# Antibody variants against a Bacteroidota PLAT domain-containing protein

The target is a PLAT domain-containing protein from Bacteroidota: MQELNDLELSLLEGLTAKYPQLQSHILFLKVSERKATGEGLDVTLEYVVFNNEFDDTNALFSNGENIEIKGLKEGLSYVIDVTMGQITSIEFSTYKEKWDGKLTDFKILKAE

The starting antibody Fv, numbered sequentially along each chain, is: VH: QVQLVQSGAEVKKPGASVKVSCKASGYSFLHSPMHWVRQAPGQGLEWMGVIYPPSGKIKYNEKFRGKATMTSDTSASTAYMELSSLRSDDTAVYYCARMNWVDTDSSYWGQGTTVTVSS VL: DIVMTQSPSTLSASVGDRVTITCKASQDVYNYLAWYQQKPGKAPKLLISDASTLQSGVPSRFSGSGSGTEFTLTISSLQPDDFATYFCQQHQYVPYTFGQGTKLEIK

In silico complex, binder last:
């Protein structure tokens, strides 16, 4: 399993600003898979040695930020899945562009 | 400017199904979660679920799981909700909405689709 | 599911009155509460998000306050256009439940 990268961490910090009860989860998350889908990237998250209770939080979260990335004209959108208190995935989607799924040279643009 | 335009009113018999459409006028539809809400005559609002159109990922209100099926067609900028095995108590106005409860202008609603189920 | 209970269910008031509508959540929703206005035959219109954030184009006579389990919507000086039904909605936990509504009527 792999570590969260800087983009994933930044987006998860945005999630935990909205759902503060999830803030303690970030230290225990690892990436089990990053799967390119042609026009997106599916990042599956798993917990390692988490001893706290999960609540009933259930959400599809996005702050609406656009992510600039080298090689994409329109950038990326994203959504984070929280299921039964567990942060399960981050899904990135292009704006109808083909993309190799590489998260490099990014800049997060705040929604206006 | 996002604008959500829903399909027209439907009259159905019990046991039938209906598919309501919700077309977005801008690309922002493709990249934001879309919500469905119903309102029975003279009643309050009930949140039914949310779909993220690029992947089709869904969260249902469990009350409507099995009754409602949410889908989308990103190439047509359109979300759909299908109601199955209609009963008279499914009579309501059904809304699609973008609910983005962030610090700024954050909500757009379709005009509503009236579904009437009568014998 | 989080139950959202509004009071009063119906409120009669005159133009110029200050009115207050309350919303109680069955558990802590922090500040993640929205207020909507709905007129007959129309979709709801978002007035306030995150308990107190006034939406673009909403008159400043509307304000919201509260956190946790108790929230209020205040109209400081009621106008003819404000006679409508008002709903709260918590947006912390799925399902994002609404209150039963408060009908604001002309006295």
């Amino acid at each position: 399993m792999q570590e969260l990268n800087d983009l994933e961490l930044s987006l998860l910090e945005g999630l935990t600003a909205k759902y503060p009860q999830l803030q303690s989860h970030i230290l225990f998350l690892k990436v089990s898979e990053r799967k390119a889908t042609g026009e997106g990237l599916d990042v599956t998250l798993e917990y390692v040695v988490f001893n706290n209770e999960f609540d009933d939080t259930n959400a599809l979260f996005s702050n609406g930020e656009n992510i600039e990335i080298k090689g994409l004209k329109e950038g990326l959108s994203y959504v984070i899945d929280v299921t039964m208190g567990q942060i399960t995935s981050i899904e990135f989607s292009t704006y109808k562009e083909k993309w190799d799924g590489k998260l490099t040279d990014f800049k997060i643009l705040k929604a206006e | 400017q996002v604008q959500l335009v829903q399909s027209g009113a439907e009259v159905k018999k019990p046991g039938a199904s209906v598919k309501v459409s919700c077309k977005a006028s801008g690309y922002s539809f493709l990249h934001s979660p879309m919500h469905w809400v119903r309102q029975a005559p003279g009643q309050g609002l009930e949140w039914m679920g949310v779909i993220y159109p690029p992947s089709g990922k869904i969260k249902y209100n469990e009350k409507f799981r099995g009754k409602a099926t949410m889908t989308s067609d990103t190439s047509a900028s359109t979300a759909y909700m299908e109601l199955s095995s209609l009963r008279s108590d499914d009579t309501a106005v059904y809304y699609c909405a973008r609910m983005n409860w962030v610090d700024t202008d954050s909500s757009y609603w379709g005009q509503g689709t009236t579904v009437t189920v009568s014998s | 599911d989080i139950v959202m209970t509004q009071s009063p269910s119906t409120l009669s008031a005159s133009v110029g009155d200050r009115v207050t509508i309350t919303c109680k959540a069955s558990q802590d929703v922090y500040n993640y509460l929205a207020w909507y206005q709905q007129k007959p035959g129309k979709a709801p219109k978002l007035l306030i998000s995150d308990a107190s954030t006034l939406q673009s184009g909403v008159p400043s006579r509307f304000s919201g306050s509260g956190s946790g389990t108790e929230f209020t919507l205040t109209i400081s000086s009621l106008q003819p256009d404000d006679f409508a039904t008002y709903f709260c909605q918590q947006h912390q936990y799925v399902p994002y439940t609404f209150g039963q509504g408060t009908k604001l009527e002309i006295k």

All structures and effects on binding described here come from computational prediction, not from laboratory measurement.

## 1. Light Tyr93→Asn

Light Tyr93→Asn is predicted to strengthen binding greatly, and this variant becomes the incumbent, the design on which further mutations are made. The tyrosine, in CDR-L3, hydrogen-bonds to target Gln21 and rests against Thr57. Asparagine gives up Gln21 and keeps Thr57, while adding packing against target Asn58 and a hydrogen bond to its backbone. The short amide probably suits this target loop because it can bond to the main chain at close range.

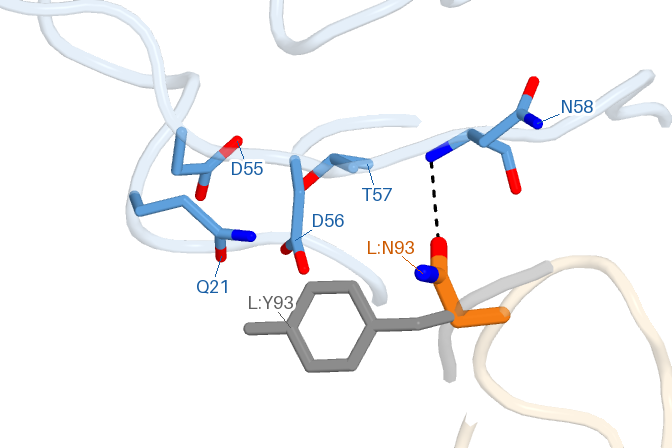
Light Tyr93→Asn near target Gln21, Thr57 and Asn58, with the old side chain in gray, the new one in orange and target residues in blue. Here and below, any dashes link polar atoms that lie close in one sampled model; the text goes by what most predictions agree on, which may be fewer bonds.

## 2. Heavy Pro54→Lys / light Val94→Thr

Heavy Pro54→Lys / light Val94→Thr ranks lower than the incumbent and is dropped. Lysine touches target Ser93 as proline does. Threonine stays against target Asn58 and bonds to its backbone, but without valine's backbone-to-backbone pairing. Elsewhere, heavy Tyr52 loses its hydrogen bonds to target Ser77 and Ser93. Proline's rigidity may help position that tyrosine in CDR-H2, although this variant cannot separate the two mutations.

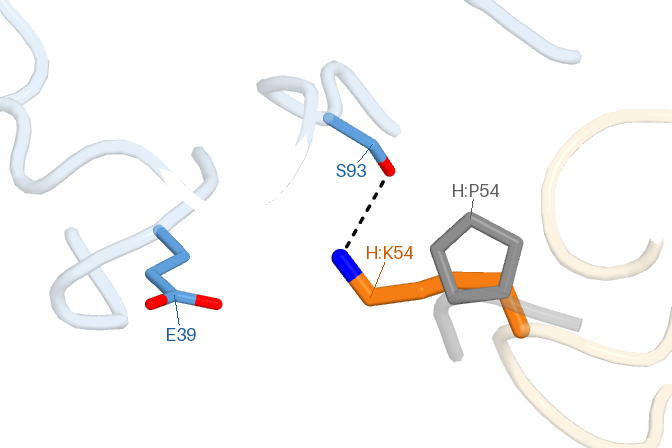
Heavy Pro54→Lys with target Glu39 and Ser93.

## 3. Heavy Asp103→Lys / light Tyr32→Trp

With heavy Asp103→Lys / light Tyr32→Trp, the modelled interface improves, and both mutations are carried forward. In CDR-H3, aspartate only grazes target Glu112, whereas lysine lies against Ala111 and Glu112. In CDR-L1, tryptophan keeps tyrosine's packing against target Lys18 and adds a hydrogen bond to its backbone. Light His91 also gains a bond to that lysine. Removing a negative charge near a glutamate could help, as could the fuller grip on target Lys18, but neither is tested alone.

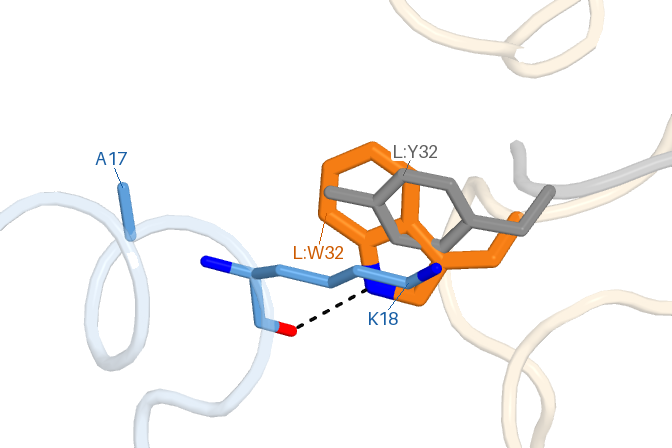
Light Tyr32→Trp beside target Ala17 and Lys18.

## 4. Heavy Val102→Ile

Heavy Val102→Ile is predicted to be harmless but no improvement, so valine stays. Either side chain sits against target Asn63 from CDR-H3. Isoleucine's extra carbon finds no new partner, which may be why it makes so little difference.

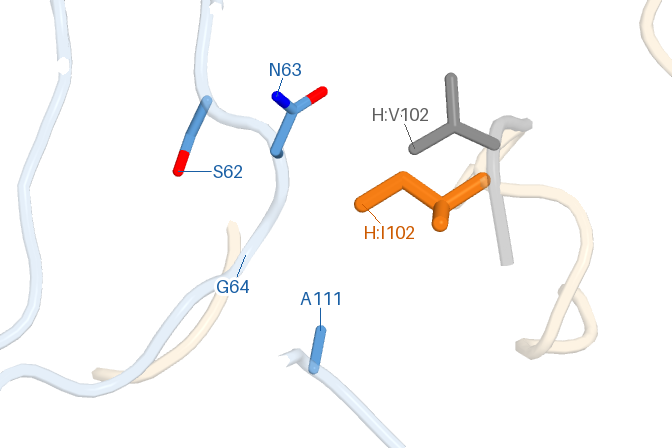
Heavy Val102→Ile with target Ser62, Asn63, Gly64 and Ala111.

## 5. Heavy Tyr52→His

Heavy Tyr52→His is predicted to weaken binding and is not kept. Tyrosine lies across target strand residues Tyr78 and Val79, hydrogen-bonding to Ser77, Ser93 and the backbone of Ser77 and Tyr78. Histidine retains only the Val79 contact, and nearby heavy Ser55 loses its bond to target Glu91. The smaller ring apparently cannot span the distance to tyrosine's polar partners.

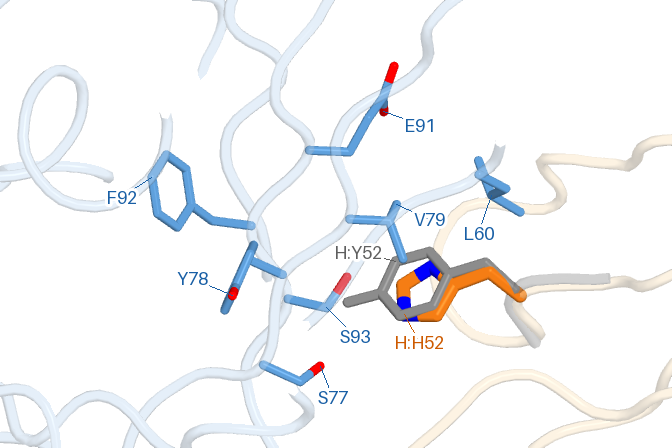
Heavy Tyr52→His among target Ser77, Tyr78, Val79 and Ser93.

## 6. Heavy Ile58→Lys / light Tyr30→Asn

The variant carrying heavy Ile58→Lys / light Tyr30→Asn ranks higher and becomes the incumbent. Heavy position 58 goes from having no consistent target contact to brushing Leu60. Light position 30 exchanges a glancing contact with target Gln21 for equally faint ones with Lys18 and Pro20. Both positions are peripheral, and their contacts do not explain the gain.

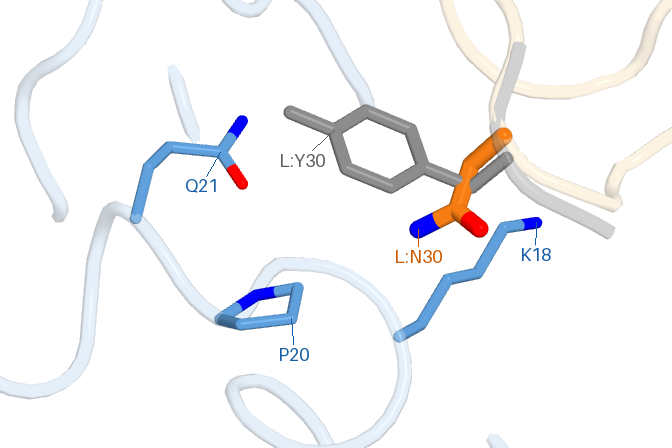
Light Tyr30→Asn near target Lys18, Pro20 and Gln21.

## 7. Heavy Tyr52→Thr

The modelled interface deteriorates sharply with heavy Tyr52→Thr, and the incumbent stands. Threonine still touches target Val79, but the packing against Tyr78 and the hydrogen bonds to Ser77 and Ser93 disappear. A hydroxyl alone seems insufficient here, probably because it needs the ring to carry it out to the serines.

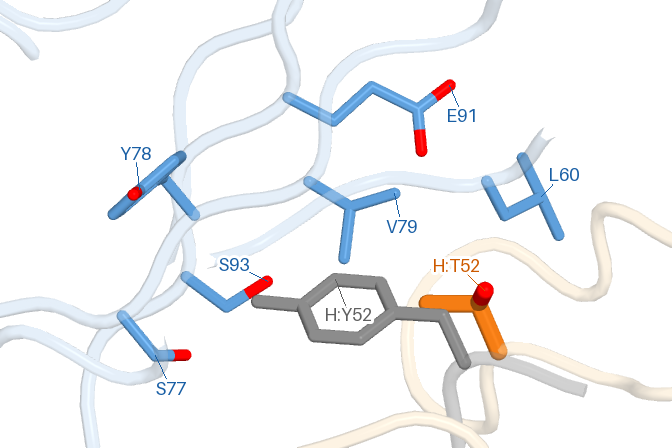
Heavy Tyr52→Thr with target Ser77, Tyr78, Val79 and Ser93.

## 8. Heavy Ser55→Lys / light His91→Val

Heavy Ser55→Lys / light His91→Val is predicted to destabilize the complex, so neither mutation is kept. Lysine replaces serine's hydrogen bond to target Glu91 with packing, forms a salt bridge with Asp42, and bonds to Thr37 and the Phe92 backbone. On the light chain, valine preserves the main-chain bond to target Lys18 but loses the one made by histidine's side chain. The lost bonds may matter more than those a flexible lysine adds, though either mutation could be responsible.

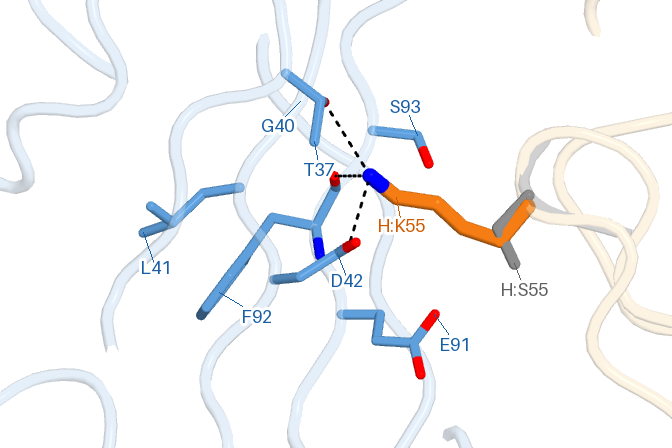
Heavy Ser55→Lys among target Thr37, Asp42, Glu91 and Phe92.

## 9. Heavy Tyr52→Thr / light His91→Trp

Heavy Tyr52→Thr / light His91→Trp ranks far lower and is discarded. Threonine again keeps only target Val79. Tryptophan lacks histidine's side-chain bond to target Lys18, and light Trp32 loses its bond to that residue's backbone. Since the threonine mutation alone carries a large predicted penalty, this variant says little about the cost of the light mutation.

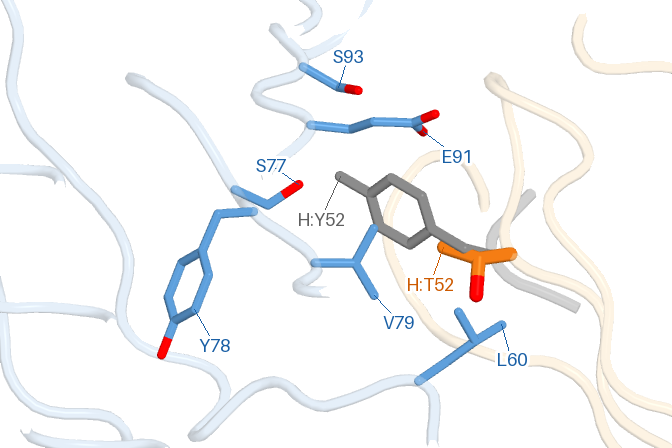
Heavy Tyr52→Thr near target Leu60, Ser77, Val79 and Ser93.

## 10. Heavy Lys57→Thr

Predicted binding is essentially unchanged by heavy Lys57→Thr, and the incumbent keeps its lysine. That CDR-H2 residue packs against target Leu60 and forms salt bridges with Asp81 and Glu91, while threonine offers just a hydrogen bond to Glu91. The salt bridges may contribute little overall, as often happens when charged groups must shed water to pair up.

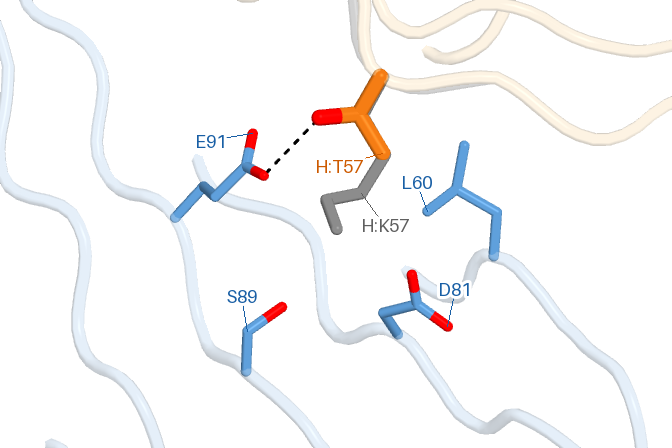
Heavy Lys57→Thr with target Leu60, Asp81 and Glu91.

## 11. Heavy Tyr52→Asn / light Asn30→Met

Together, heavy Tyr52→Asn / light Asn30→Met are predicted to be harmful, and both are dropped. The new heavy asparagine holds on to target Val79 and bonds to Glu91, but gives up Ser77, Tyr78 and Ser93. Methionine turns a faint contact with target Pro20 into packing. The drop is smaller than with threonine at heavy 52, so one of the new contacts may partly compensate for the missing tyrosine.

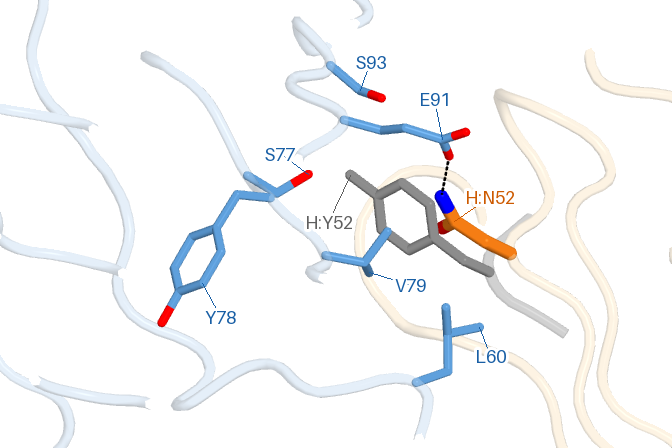
Heavy Tyr52→Asn among target Ser77, Val79, Glu91 and Ser93.

## 12. Light Val94→Thr

On its own, light Val94→Thr ranks about level with the incumbent and is not adopted. Threonine, close to valine in shape, keeps the packing and backbone pairing with target Asn58 and adds a bond to that backbone. Meanwhile, heavy Lys59 loses its hydrogen bond to the same target residue and light Asn93 its packing there, so the changes may cancel. This points toward heavy Pro54→Lys as the liability in variant 2, although the background has changed since then.

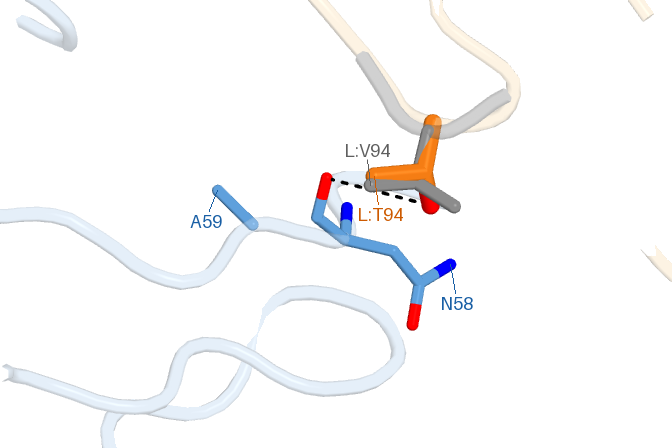
Light Val94→Thr beside target Asn58 and Ala59.

## 13. Heavy Tyr52→Gln

Heavy Tyr52→Gln is predicted to weaken binding severely, so tyrosine remains. Glutamine touches target Val79 but reproduces none of the contacts with Ser77, Tyr78 or Ser93. A flexible amide appears to be a poor substitute for a rigid ring that both packs and aims a hydroxyl.

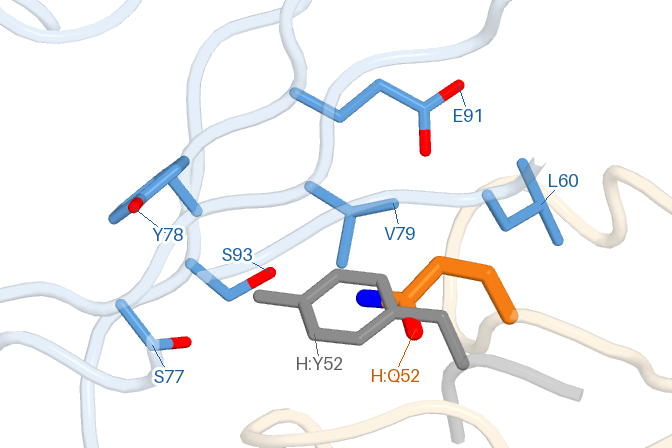
Heavy Tyr52→Gln with target Ser77, Tyr78, Val79 and Ser93.

## 14. Heavy Val50→Asn / heavy Tyr52→His

With heavy Val50→Asn / heavy Tyr52→His, the modelled interface deteriorates and the incumbent stays. Valine makes a hydrophobic contact with target Leu60, which the polar asparagine hardly reaches. Histidine again keeps only target Val79, and heavy His31 loses its bond to target Ser77 and its packing against Ser93. Histidine at heavy 52 already ranks lower alone, so any added cost from asparagine is unclear.

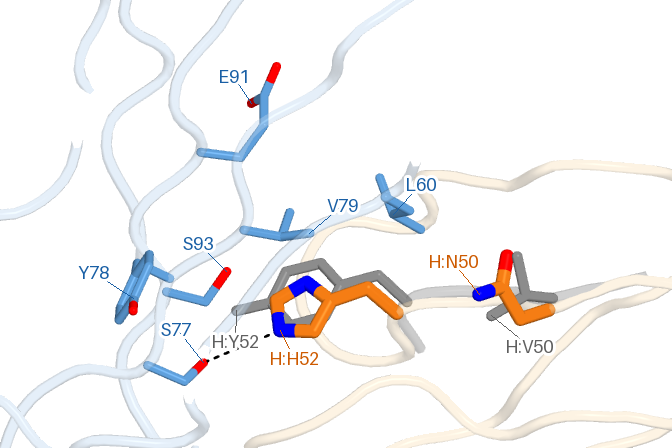
Heavy Val50→Asn / heavy Tyr52→His near target Leu60, Ser77, Val79 and Ser93.

## 15. Heavy Tyr27→Phe / heavy Pro54→Tyr

Heavy Tyr27→Phe / heavy Pro54→Tyr is predicted to destabilize the complex greatly and is set aside. In CDR-H1, tyrosine bonds to target Glu74 and leans on Tyr95, whereas phenylalanine, lacking the hydroxyl, makes no lasting contact. The new tyrosine at heavy 54 keeps target Ser93 and adds packing and hydrogen bonds with Glu39, but heavy Tyr52 loses its bond to target Ser77. The missing hydroxyl, a disturbed CDR-H2 or both could account for the drop.

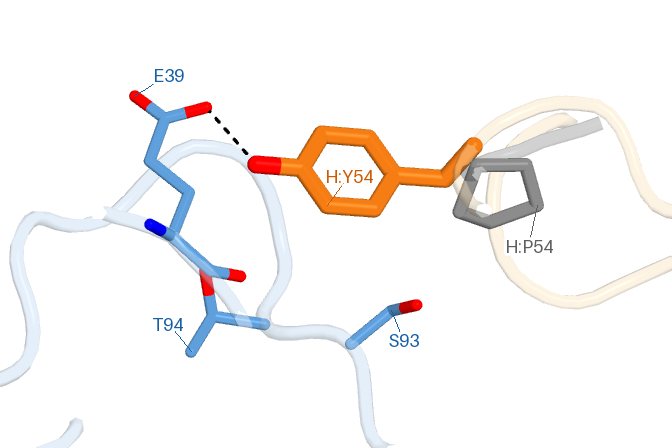
Heavy Pro54→Tyr with target Glu39, Ser93 and Thr94.

## 16. Heavy Ser28→Asn / heavy Val50→Tyr

Heavy Ser28→Asn / heavy Val50→Tyr ranks far lower than the incumbent and is not kept. Asparagine sits against target Tyr95 as serine does. Tyrosine maintains valine's contact with target Leu60 and adds a bond to its backbone. However, heavy Tyr27 loses its packing against target Tyr95, and heavy His31 loses its bond to target Ser77 and its contact with Ser93. The bulkier residue at heavy 50 may shift the interface, but the CDR-H1 mutation could also unsettle its own neighbors.

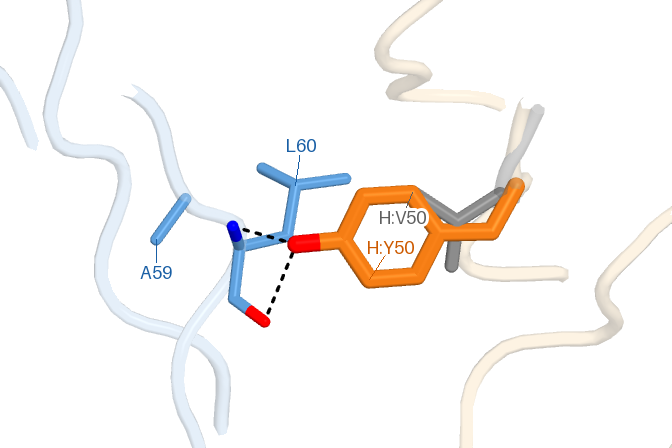
Heavy Val50→Tyr beside target Ala59 and Leu60.

## What this target wants from a binder

The best design overall is variant 6, which ranks far higher than the start and has a confidently predicted interface. It carries heavy Ile58→Lys / heavy Asp103→Lys / light Tyr30→Asn / light Tyr32→Trp / light Tyr93→Asn.

Its sequence is: VH: QVQLVQSGAEVKKPGASVKVSCKASGYSFLHSPMHWVRQAPGQGLEWMGVIYPPSGKKKYNEKFRGKATMTSDTSASTAYMELSSLRSDDTAVYYCARMNWVKTDSSYWGQGTTVTVSS VL: DIVMTQSPSTLSASVGDRVTITCKASQDVNNWLAWYQQKPGKAPKLLISDASTLQSGVPSRFSGSGSGTEFTLTISSLQPDDFATYFCQQHQNVPYTFGQGTKLEIK

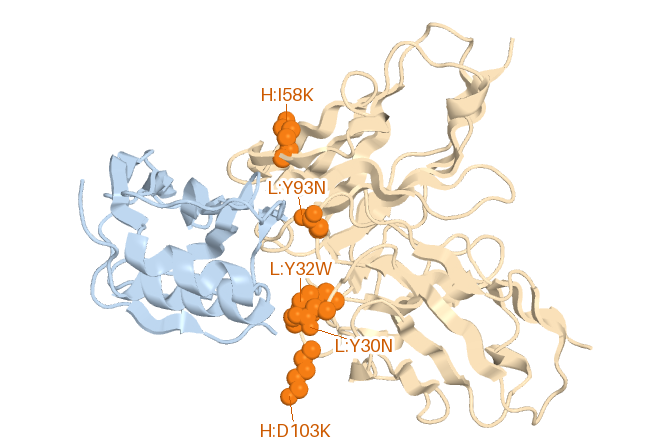
The whole final complex, with the target in pale blue, the binder in pale orange and side chains that differ from the start as orange spheres.

The predictions most clearly favor tyrosine at heavy 52, covering target Tyr78 and Val79 while bonding to Ser77 and Ser93, and a compact asparagine at light 93, bonding to the backbone of target Asn58. Single mutations support both. Heavy Lys103 with light Trp32, and heavy Lys58 with light Asn30, are favored only as pairs.

With less certainty, because the evidence comes from double mutations, the predictions favor keeping a small hydrophobic residue at heavy 50 against target Leu60, proline at heavy 54, and the side-chain hydrogen bonds from heavy Tyr27, heavy Ser55 and light His91 to target Glu74, Glu91 and Lys18, respectively. They tolerate isoleucine at heavy 102 and threonine at heavy 57 or light 94.

They disfavor smaller polar replacements for heavy Tyr52, and variants that put larger side chains at heavy 50, 54 or 55. Several of those variants form new hydrogen bonds yet rank lower, so weigh any added contact against what the rest of the modelled interface gives up.